Designing a minibinder against BCL10

The target is B-cell lymphoma/leukemia 10 (BCL10), an adaptor protein in NF-κB signalling. The site spans several helices, loops near the start of the chain, and strands near its end. Every structure here is computed, and every verdict on binding comes from calculation rather than experiment.

Target sequence: MEPTALSLTEEDLTEVKKDALENLRVYLCEKIIAERHFDHLRAKKILSREDTEEISCRTSSRKRAGKLLDYLQENPKGLDTLVESIRREKTQNFLIQKITDEVLKLRNIKLEHLKGKDQTQGLIHASAFQKSKIKCKTKQIGNNYYSFFFYHM

Starting binder, 70 residues: QLKILKTIEYEDIEVDSEEEIKEFFEDMKEEGMTLMKLLGADAVQGTMIPEKDENGKPYIKTMKMIFWVN

Predicted complex (target, then binder):
């Protein structure tokens, strides 16, 4: 009896990521250069050689990115592997940030649905979410120590 | 209660200057936030320990990120 936790199951998180790709489709189609990710996605078995040929046959970068996203949405590891590929490329870190922001937003919405409207209203007043982020930053060069802490939600 | 979701640790990272150490720290903060969000973690804690070698050249002795989930 453990599902009293507030974390998402793996299946719920997978659904969140699939929804995130759909929500970001227009933005990602404008920014992604699909061919740059073929090698990594094939190495991780997200795409077959035939998949990359079908993507390459599209006549514009936007259409190739769109077809790529179609394949990634059908694979539970698709988004994670794309993020790995973008990070390895190093020139489009802003895409990783955009993707993670959308995944988190949808994760939070999914969690609120699973809690079912909540009975803790008496314990949590209207400003509960105002306390969603605590940064503790210690920068001490004399002690050779840098740290940060982000607490989300 | 928070539980560790993931720990990422690197040691003995070469840098070109002390200014680059500050840039590494800012990069670590951004990466930690990105991965925390992507993995569905509830928190991330990062620690970076700069050091100097025997010639006085700076390097990063330890860089660690811990991701937490509730």
């Amino acid at each position: 009896m453990e599902p009293t936790a507030l974390s998402l199951t793996e299946e719920d998180l997978t659904e969140v990521k699939k929804d995130a790709l759909e929500n970001l489709r227009v933005y990602l189609c404008e920014k992604i250069i699909a061919e740059r990710h073929f090698d990594h996605l094939r190495a991780k078995k997200i795409l077959s050689r035939e998949d990359t040929e079908e993507i390459s046959c599209r006549t514009s970068s936007r259409k190739r990115a769109g077809k790529l996203l179609d394949y990634l949405q059908e694979n539970p590891k698709g988004l994670d592997t794309l993020v790995e590929s973008i990070r390895r490329e190093k020139t489009q870190n802003f895409l990783i940030q955009k993707i993670t922001d959308e995944v988190l937003k949808l994760r939070n919405i999914k969690l609120e649905h699973l809690k079912g409207k909540d009975q803790t209203q008496g314990l949590i007043h209207a400003s509960a979410f105002q306390k969603s982020k605590i940064k503790c930053k210690t920068k001490q060069i004399g002690n050779n120590y840098y740290s940060f802490f982000f607490y989300h939600m | 209660q928070l539980k560790i979701l993931k720990t990422i640790e690197y040691e003995d990272i070469e840098v070109d200057s002390e200014e680059e150490i500050k840039e590494f720290f800012e990069d670590m903060k951004e990466e930690g936030m990105t991965l925390m969000k992507l993995l569905g973690a509830d928190a991330v804690q990062g620690t970076m320990i700069p050091e100097k070698d025997e010639n006085g050249k700076p390097y990063i002795k330890t860089m660690k990120m811990i991701f937490w989930v509730n």

The starting binder has no reliable placement on the target. It is the first incumbent, meaning the best design so far, which each new design is built from and compared with.

The first design combines V44R and P50K, and the modelled interaction is essentially unchanged. Both positions lie in the binder's second strand. The binder still finds no convincing pose, so there are no contacts to interpret, and neither substitution is kept.

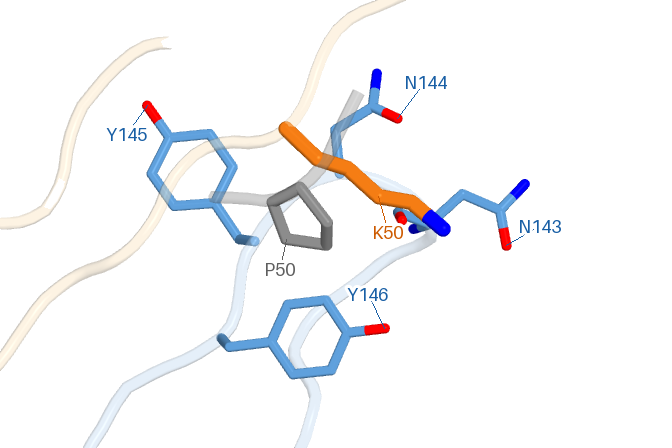
P50K near target Asn144 and Tyr146, with the old side chain gray, the new one orange and target residues blue. Throughout, dashed lines are the polar contacts of just the one model drawn; some don't hold up in repeat predictions, and the text doesn't count them.

K37Y in the helix, with A43K and E51N in the second strand, also leaves the modelled interaction about where it was. The placement remains uncertain, and the starting binder stays the incumbent.

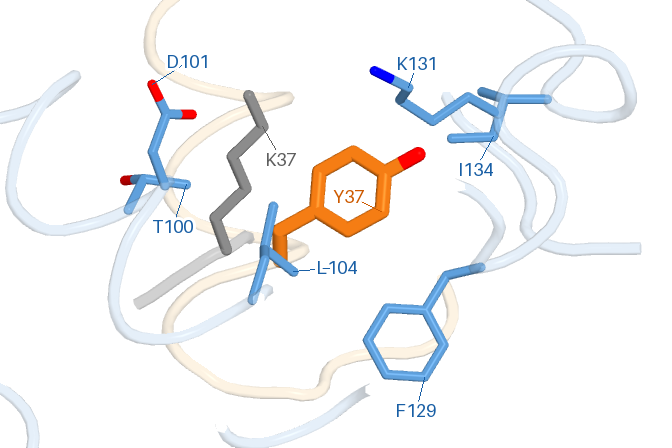
K37Y with target Leu104, Phe129 and Ile134.

With T34D, V44A and P50V, the modelled interaction gets stronger, and a pose emerges. The binder's Ala44 and Val50 form backbone hydrogen bonds with target Phe150 and Asn144, pairing strand with strand. Val50 also rests against target Tyr146, and Asp34, in the helix, against target Arg87. Proline lacks a backbone NH, so removing it may help the pairing, although that was not enough in the P50K design. All three are kept, with no way to divide the credit.

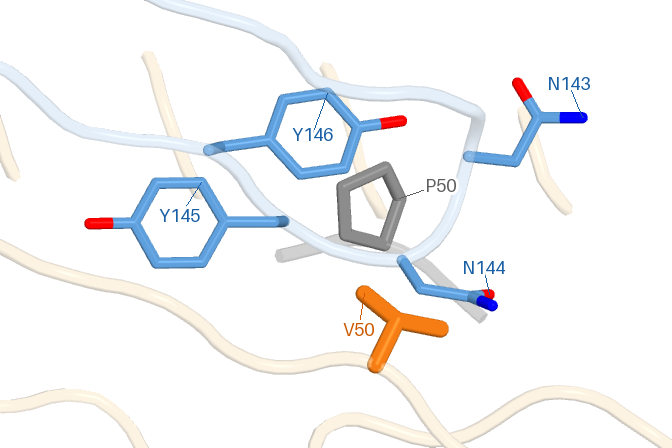
P50V beside target Asn143, Asn144, Tyr145 and Tyr146.

E30L alone makes no real difference to the modelled interaction. Neither glutamate nor leucine at this helix position holds a lasting contact, though binder Met28 now leans on target Phe148. The incumbent stays.

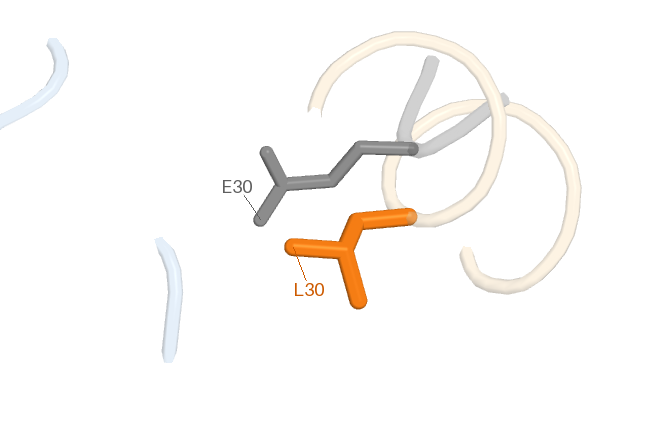
E30L, with no target residue close enough to draw.

When E30L comes with E23Q and M28Q, all in the helix, the modelled interaction gets stronger. Binder positions 23 and 30 remain out of steady contact, and 28 only grazes target Phe148. The pose shifts, however, letting binder Lys6 hydrogen-bond to target Gln97 and form a salt bridge with Asp101, while binder Lys3 comes near the like-charged target Lys90. The benefit therefore seems indirect. This becomes the incumbent.

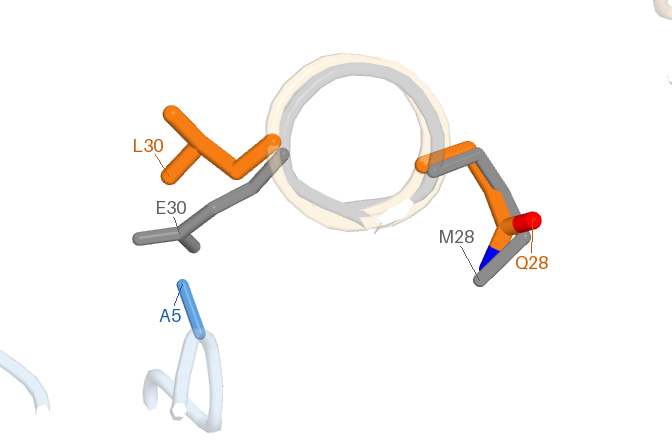
E30L and M28Q near target Ala5, with the old binder laid onto the new pose.

Next is E31L, and the modelled interaction holds about level. Binder Glu31 had a salt bridge with target Arg107; in a shifted pose, the leucine lies against target Arg87 instead. Binder Lys6 loses its bond to target Gln97, but the Lys3 charge conflict also goes, so the effects may cancel. Glu31 stays.

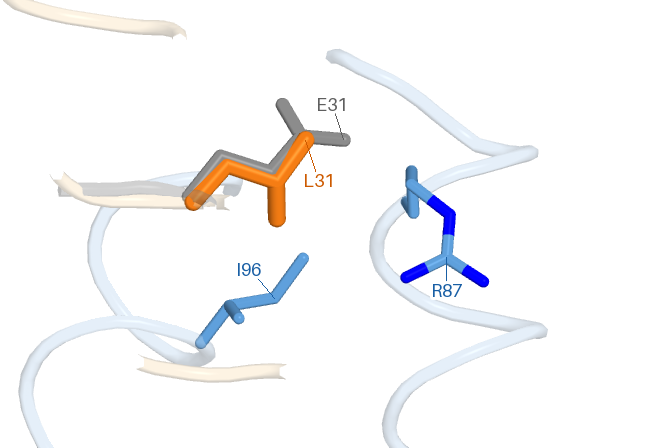
E31L with target Arg87 and Ile96, the old binder laid onto the new pose.

D42N with Q45K makes the modelled interaction much weaker. In the binder's second strand, Asp42 had a backbone hydrogen bond to target His152, and Gln45 lay against target Phe149. The variant has no dependable pose, and this design cannot show which substitution is responsible. Both are dropped.

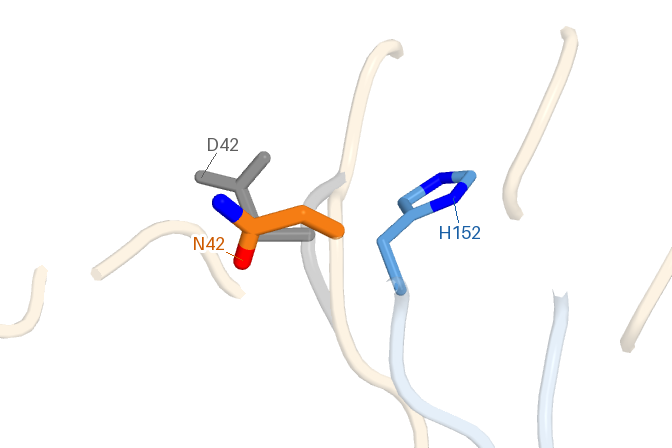
D42N near target His152, with the variant laid onto the earlier design's pose.

Pairing K22R with E31K in the helix gives a much stronger modelled interaction. Arg22, like the lysine before it, only brushes target Tyr146. Lys31 gives up the salt bridge and lies along target Leu104 and Arg107, presumably using its hydrocarbon stem. Binder Leu5, Lys6 and Leu30 gain packing on target Val83, Thr100 and Leu6 respectively, and the Lys3 conflict disappears, though Lys6 loses its salt bridge. The gain may reflect better overall seating, and the pair is carried forward.

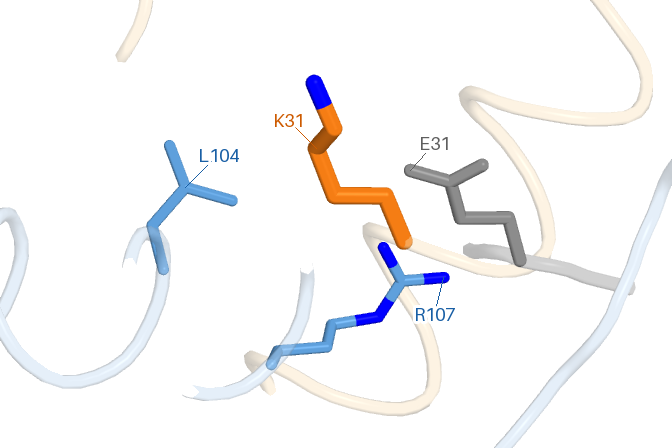
E31K beside target Leu104 and Arg107.

On its own, Q45K leaves the modelled interaction much weaker. The lysine still touches target Phe149, but the pose moves, and binder Leu5 and Lys6 lose their hold on target Val83 and Gln97. A positive charge may be unwelcome at this strand position. The incumbent keeps Gln45.

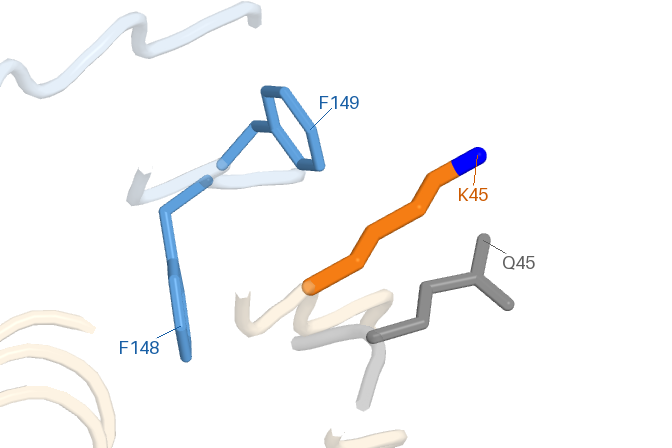
Q45K beside target Phe148 and Phe149.

The modelled interaction gets far weaker with E18Y, L38F and M65K, and no credible pose survives. In the binder's helix, Glu18 had only skimmed target Asn143, but Leu38 sat among target Leu13, Val16, Lys17 and Val103. Met65, in the third strand, covered target Phe148. Crowding by phenylalanine or a charge on an aromatic patch could each be to blame. None is kept.

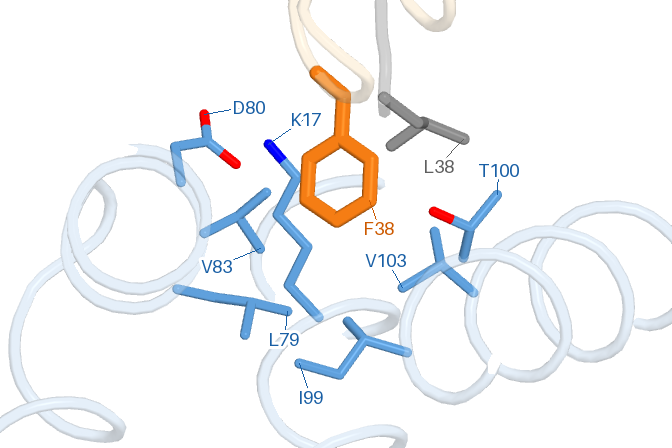
L38F among target Lys17, Leu79, Val83, Thr100 and Val103.

M33L strengthens the modelled interaction. In the binder's helix, methionine touched target Phe129 and Phe150, whereas leucine touches Ile134 and Phe150. A less flexible, branched side chain may fit this hydrophobic patch better, enough to outweigh the hydrogen bonds to target His152 lost by binder Ala41 and Asp42. Leu33 joins the incumbent.

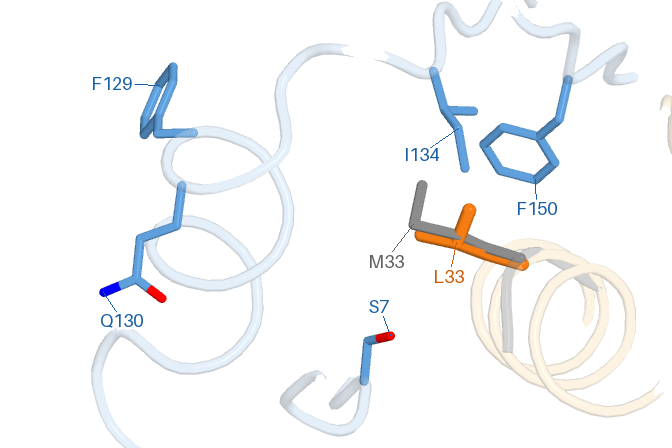
M33L with target Phe129, Ile134 and Phe150.

Combining R22E, K31L and D42N weakens the modelled interaction sharply. Glu22 still only grazes target Tyr146, and Asn42 makes a backbone bond to target His152, but Leu31 abandons target Leu104 and Arg107. As the pose shifts, binder Lys6 comes away from target Gln97 and Thr100. Those losses probably outweigh the new bond, and the incumbent stands.

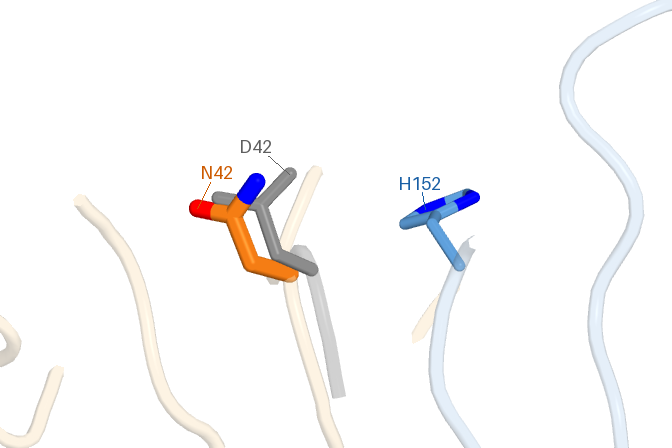
D42N near target His152, with the old binder laid onto the new pose.

With Q45R, the modelled interaction becomes much weaker. Arginine keeps the contact with target Phe149, and binder Met63 even gains one with target Phe148, so the contacts do not explain the drop. Since lysine fared similarly, positive charge is the likely common cause. Gln45 is retained.

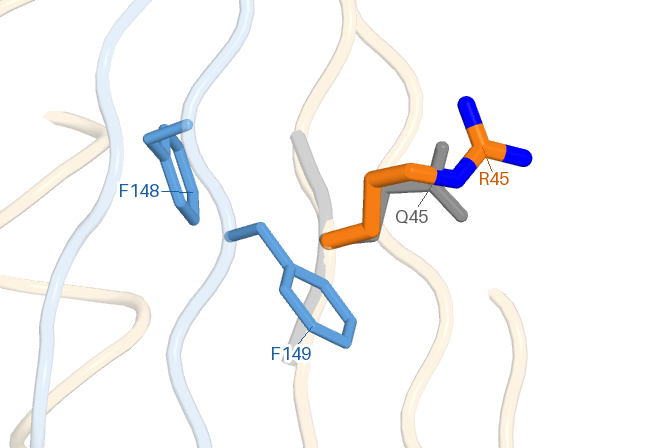
Q45R beside target Phe148 and Phe149.

After M36Y, the modelled interaction gets stronger. At this helix position, tyrosine keeps methionine's packing on target Ile134, Phe150 and His152, gives up Tyr151, and adds a hydrogen bond to His152. A ring with a polar tip seems well suited to this partly polar patch. Binder Leu5 and Lys6 also gain polar contacts with target Gln97, Thr100 and Asp101, while binder Asp34 leaves target Ser7 and Leu8. Tyr36 is carried forward.

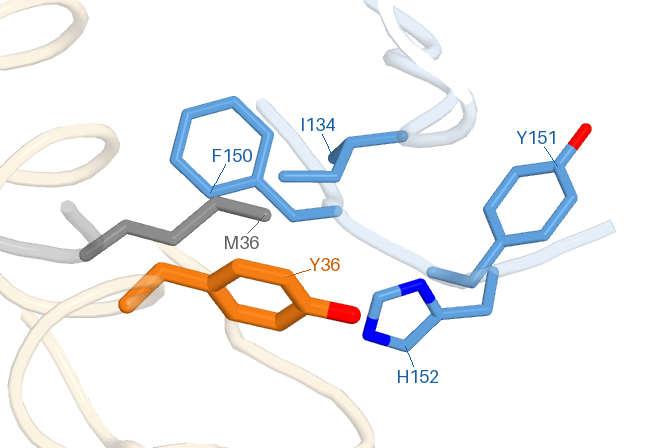
M36Y with target Ile134, Phe150, Tyr151 and His152.

K31L, K37L and E54K together yield a far weaker modelled interaction, in a different pose. Leu31 moves from target Leu104 and Arg107 to Glu84 and Arg87. Leu37 loses lysine's contact with target Ile134 and scarcely reaches Arg107 and Phe129. Binder loop position 54 has no lasting contact either way, which suggests the helix substitutions matter more. All three are discarded.

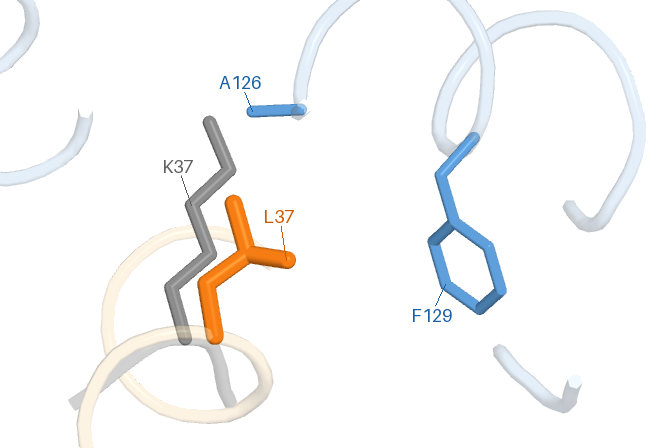
K37L near target Ala126 and Phe129, with the old binder laid onto the new pose.

A44I, V50A and V69A make the modelled interaction much weaker. The strand pairing persists, Ile44 adds contact with target Phe148, and Ala69, in the third strand, still meets target Arg87. However, Ala50 no longer packs on target Asn144 and Tyr146, and binder Leu5 and Lys6 lose hydrogen bonds to target Gln97 and Thr100. Backbone pairing alone appears insufficient. The incumbent is unchanged.

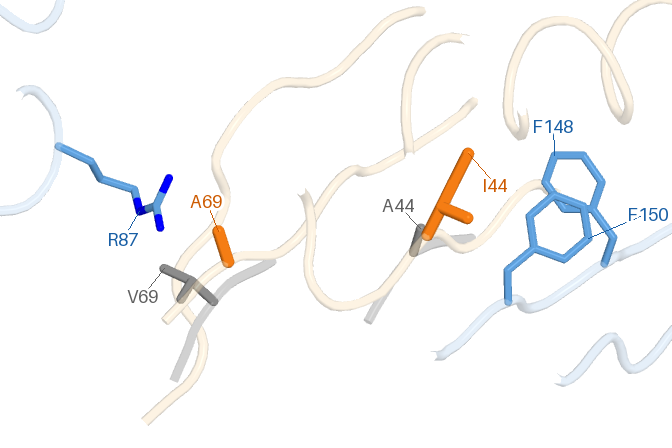
A44I and V69A with target Arg87, Phe148 and Phe150.

For E26P, L35Q and L39M, the modelled interaction is far weaker and the pose becomes unreliable. Binder Glu26 had rested on target Ala5, and both leucines on target Thr100. Proline can disrupt the helix, and glutamine makes a nonpolar contact polar, so there are several plausible causes. The set is dropped.

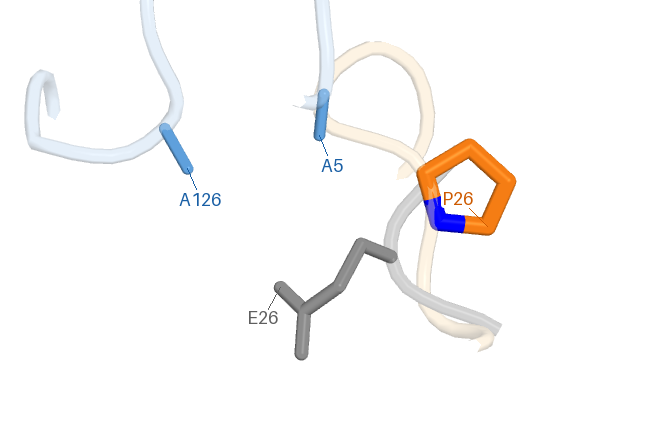
E26P near target Ala5 and Ala126, with the variant laid onto the earlier design's pose.

The modelled interaction gets much weaker with K31L and A44T. Both positions keep their partners, target Leu104 and Arg107 for Leu31 and target Phe150 for Thr44. The pose shifts, giving binder Asp27 and Asp34 salt bridges to target Arg107 and Lys17 but breaking binder Lys6's hydrogen bonds to target Gln97 and Thr100. The new charge pairs apparently do not compensate, and neither substitution is kept.

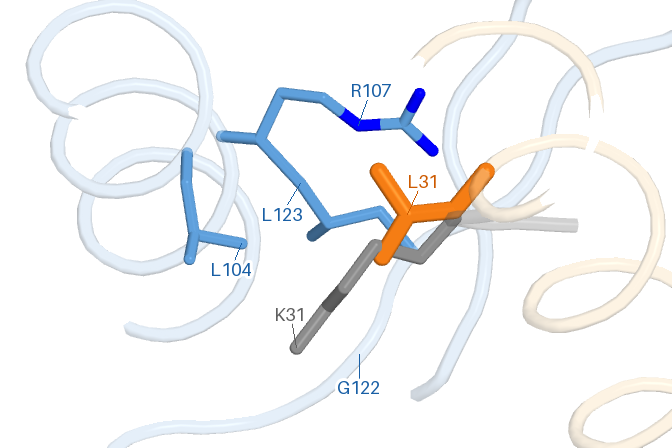
K31L with target Leu104, Arg107, Gly122 and Leu123.

K37P with D42Y produces a much weaker modelled interaction. Tyr42 packs on target Phe150 and makes a backbone bond to His152, but Pro37 loses target Ile134 and may distort the helix. The pose moves, and binder Leu5 and Lys6 lose their hydrogen bonds to target Gln97 and Thr100. The incumbent stays.

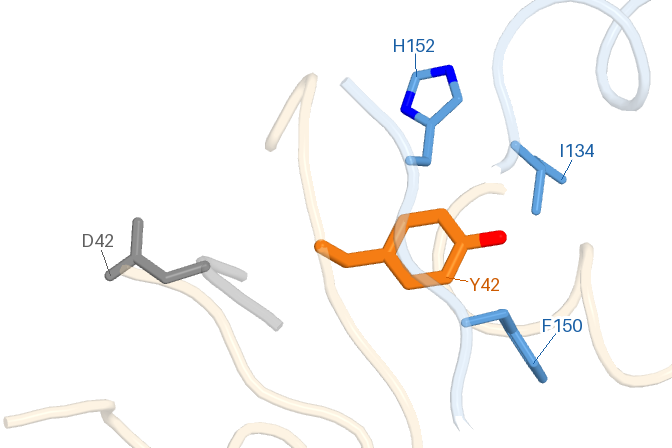
D42Y with target Ile134, Phe150 and His152, the old binder laid onto the new pose.

The best design overall is the one completed by M36Y, which also carries K22R, E23Q, M28Q, E30L, E31K, M33L, T34D, V44A and P50V. Its modelled interaction is much stronger than the starting binder's, and its interface is predicted with confidence.

Final binder: QLKILKTIEYEDIEVDSEEEIRQFFEDQKLKGLDLYKLLGADAAQGTMIVEKDENGKPYIKTMKMIFWVN

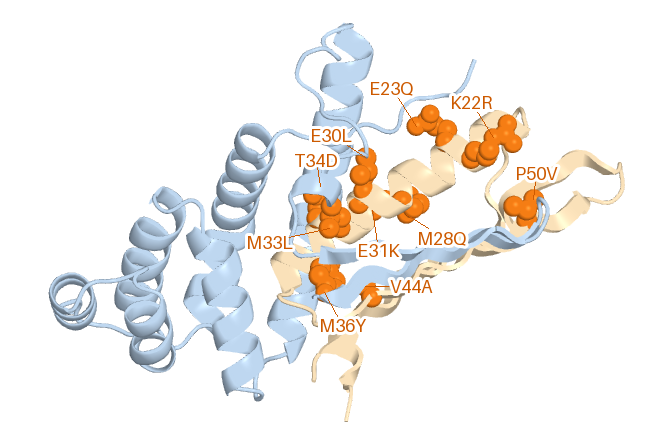
The final complex, with the target pale blue, the binder pale orange and side chains that differ from the start as orange spheres.

The predictions favor a binder that pairs its second strand with the target's, through binder Ala44, Gly46, Met48 and Val50, and covers the neighbouring aromatic residues. That means hydrophobic side chains at binder 25, 63 and 65 over target Phe148, leucine at 33 and a hydrogen-bonding tyrosine at 36 by target Phe150 and His152, and neutral glutamine at 45. Alanine at 44 and valine at 50 are favored too, though they were only tested alongside other substitutions.

Against the target's helices, the predictions favor binder leucines at 35, 38 and 39 around target Thr100, Lys31 along target Leu104 and Arg107, and Asp34 paired with that arginine. Binder Leu5 and Lys6 hold target Gln97, Thr100 and Asp101, contacts that many weaker designs partly lose. The clearest thing to avoid is lysine or arginine at binder 45. On less direct evidence, the predictions also disfavor proline in the helix, replacing Lys31 with leucine, and extra bulk at 38 or 44.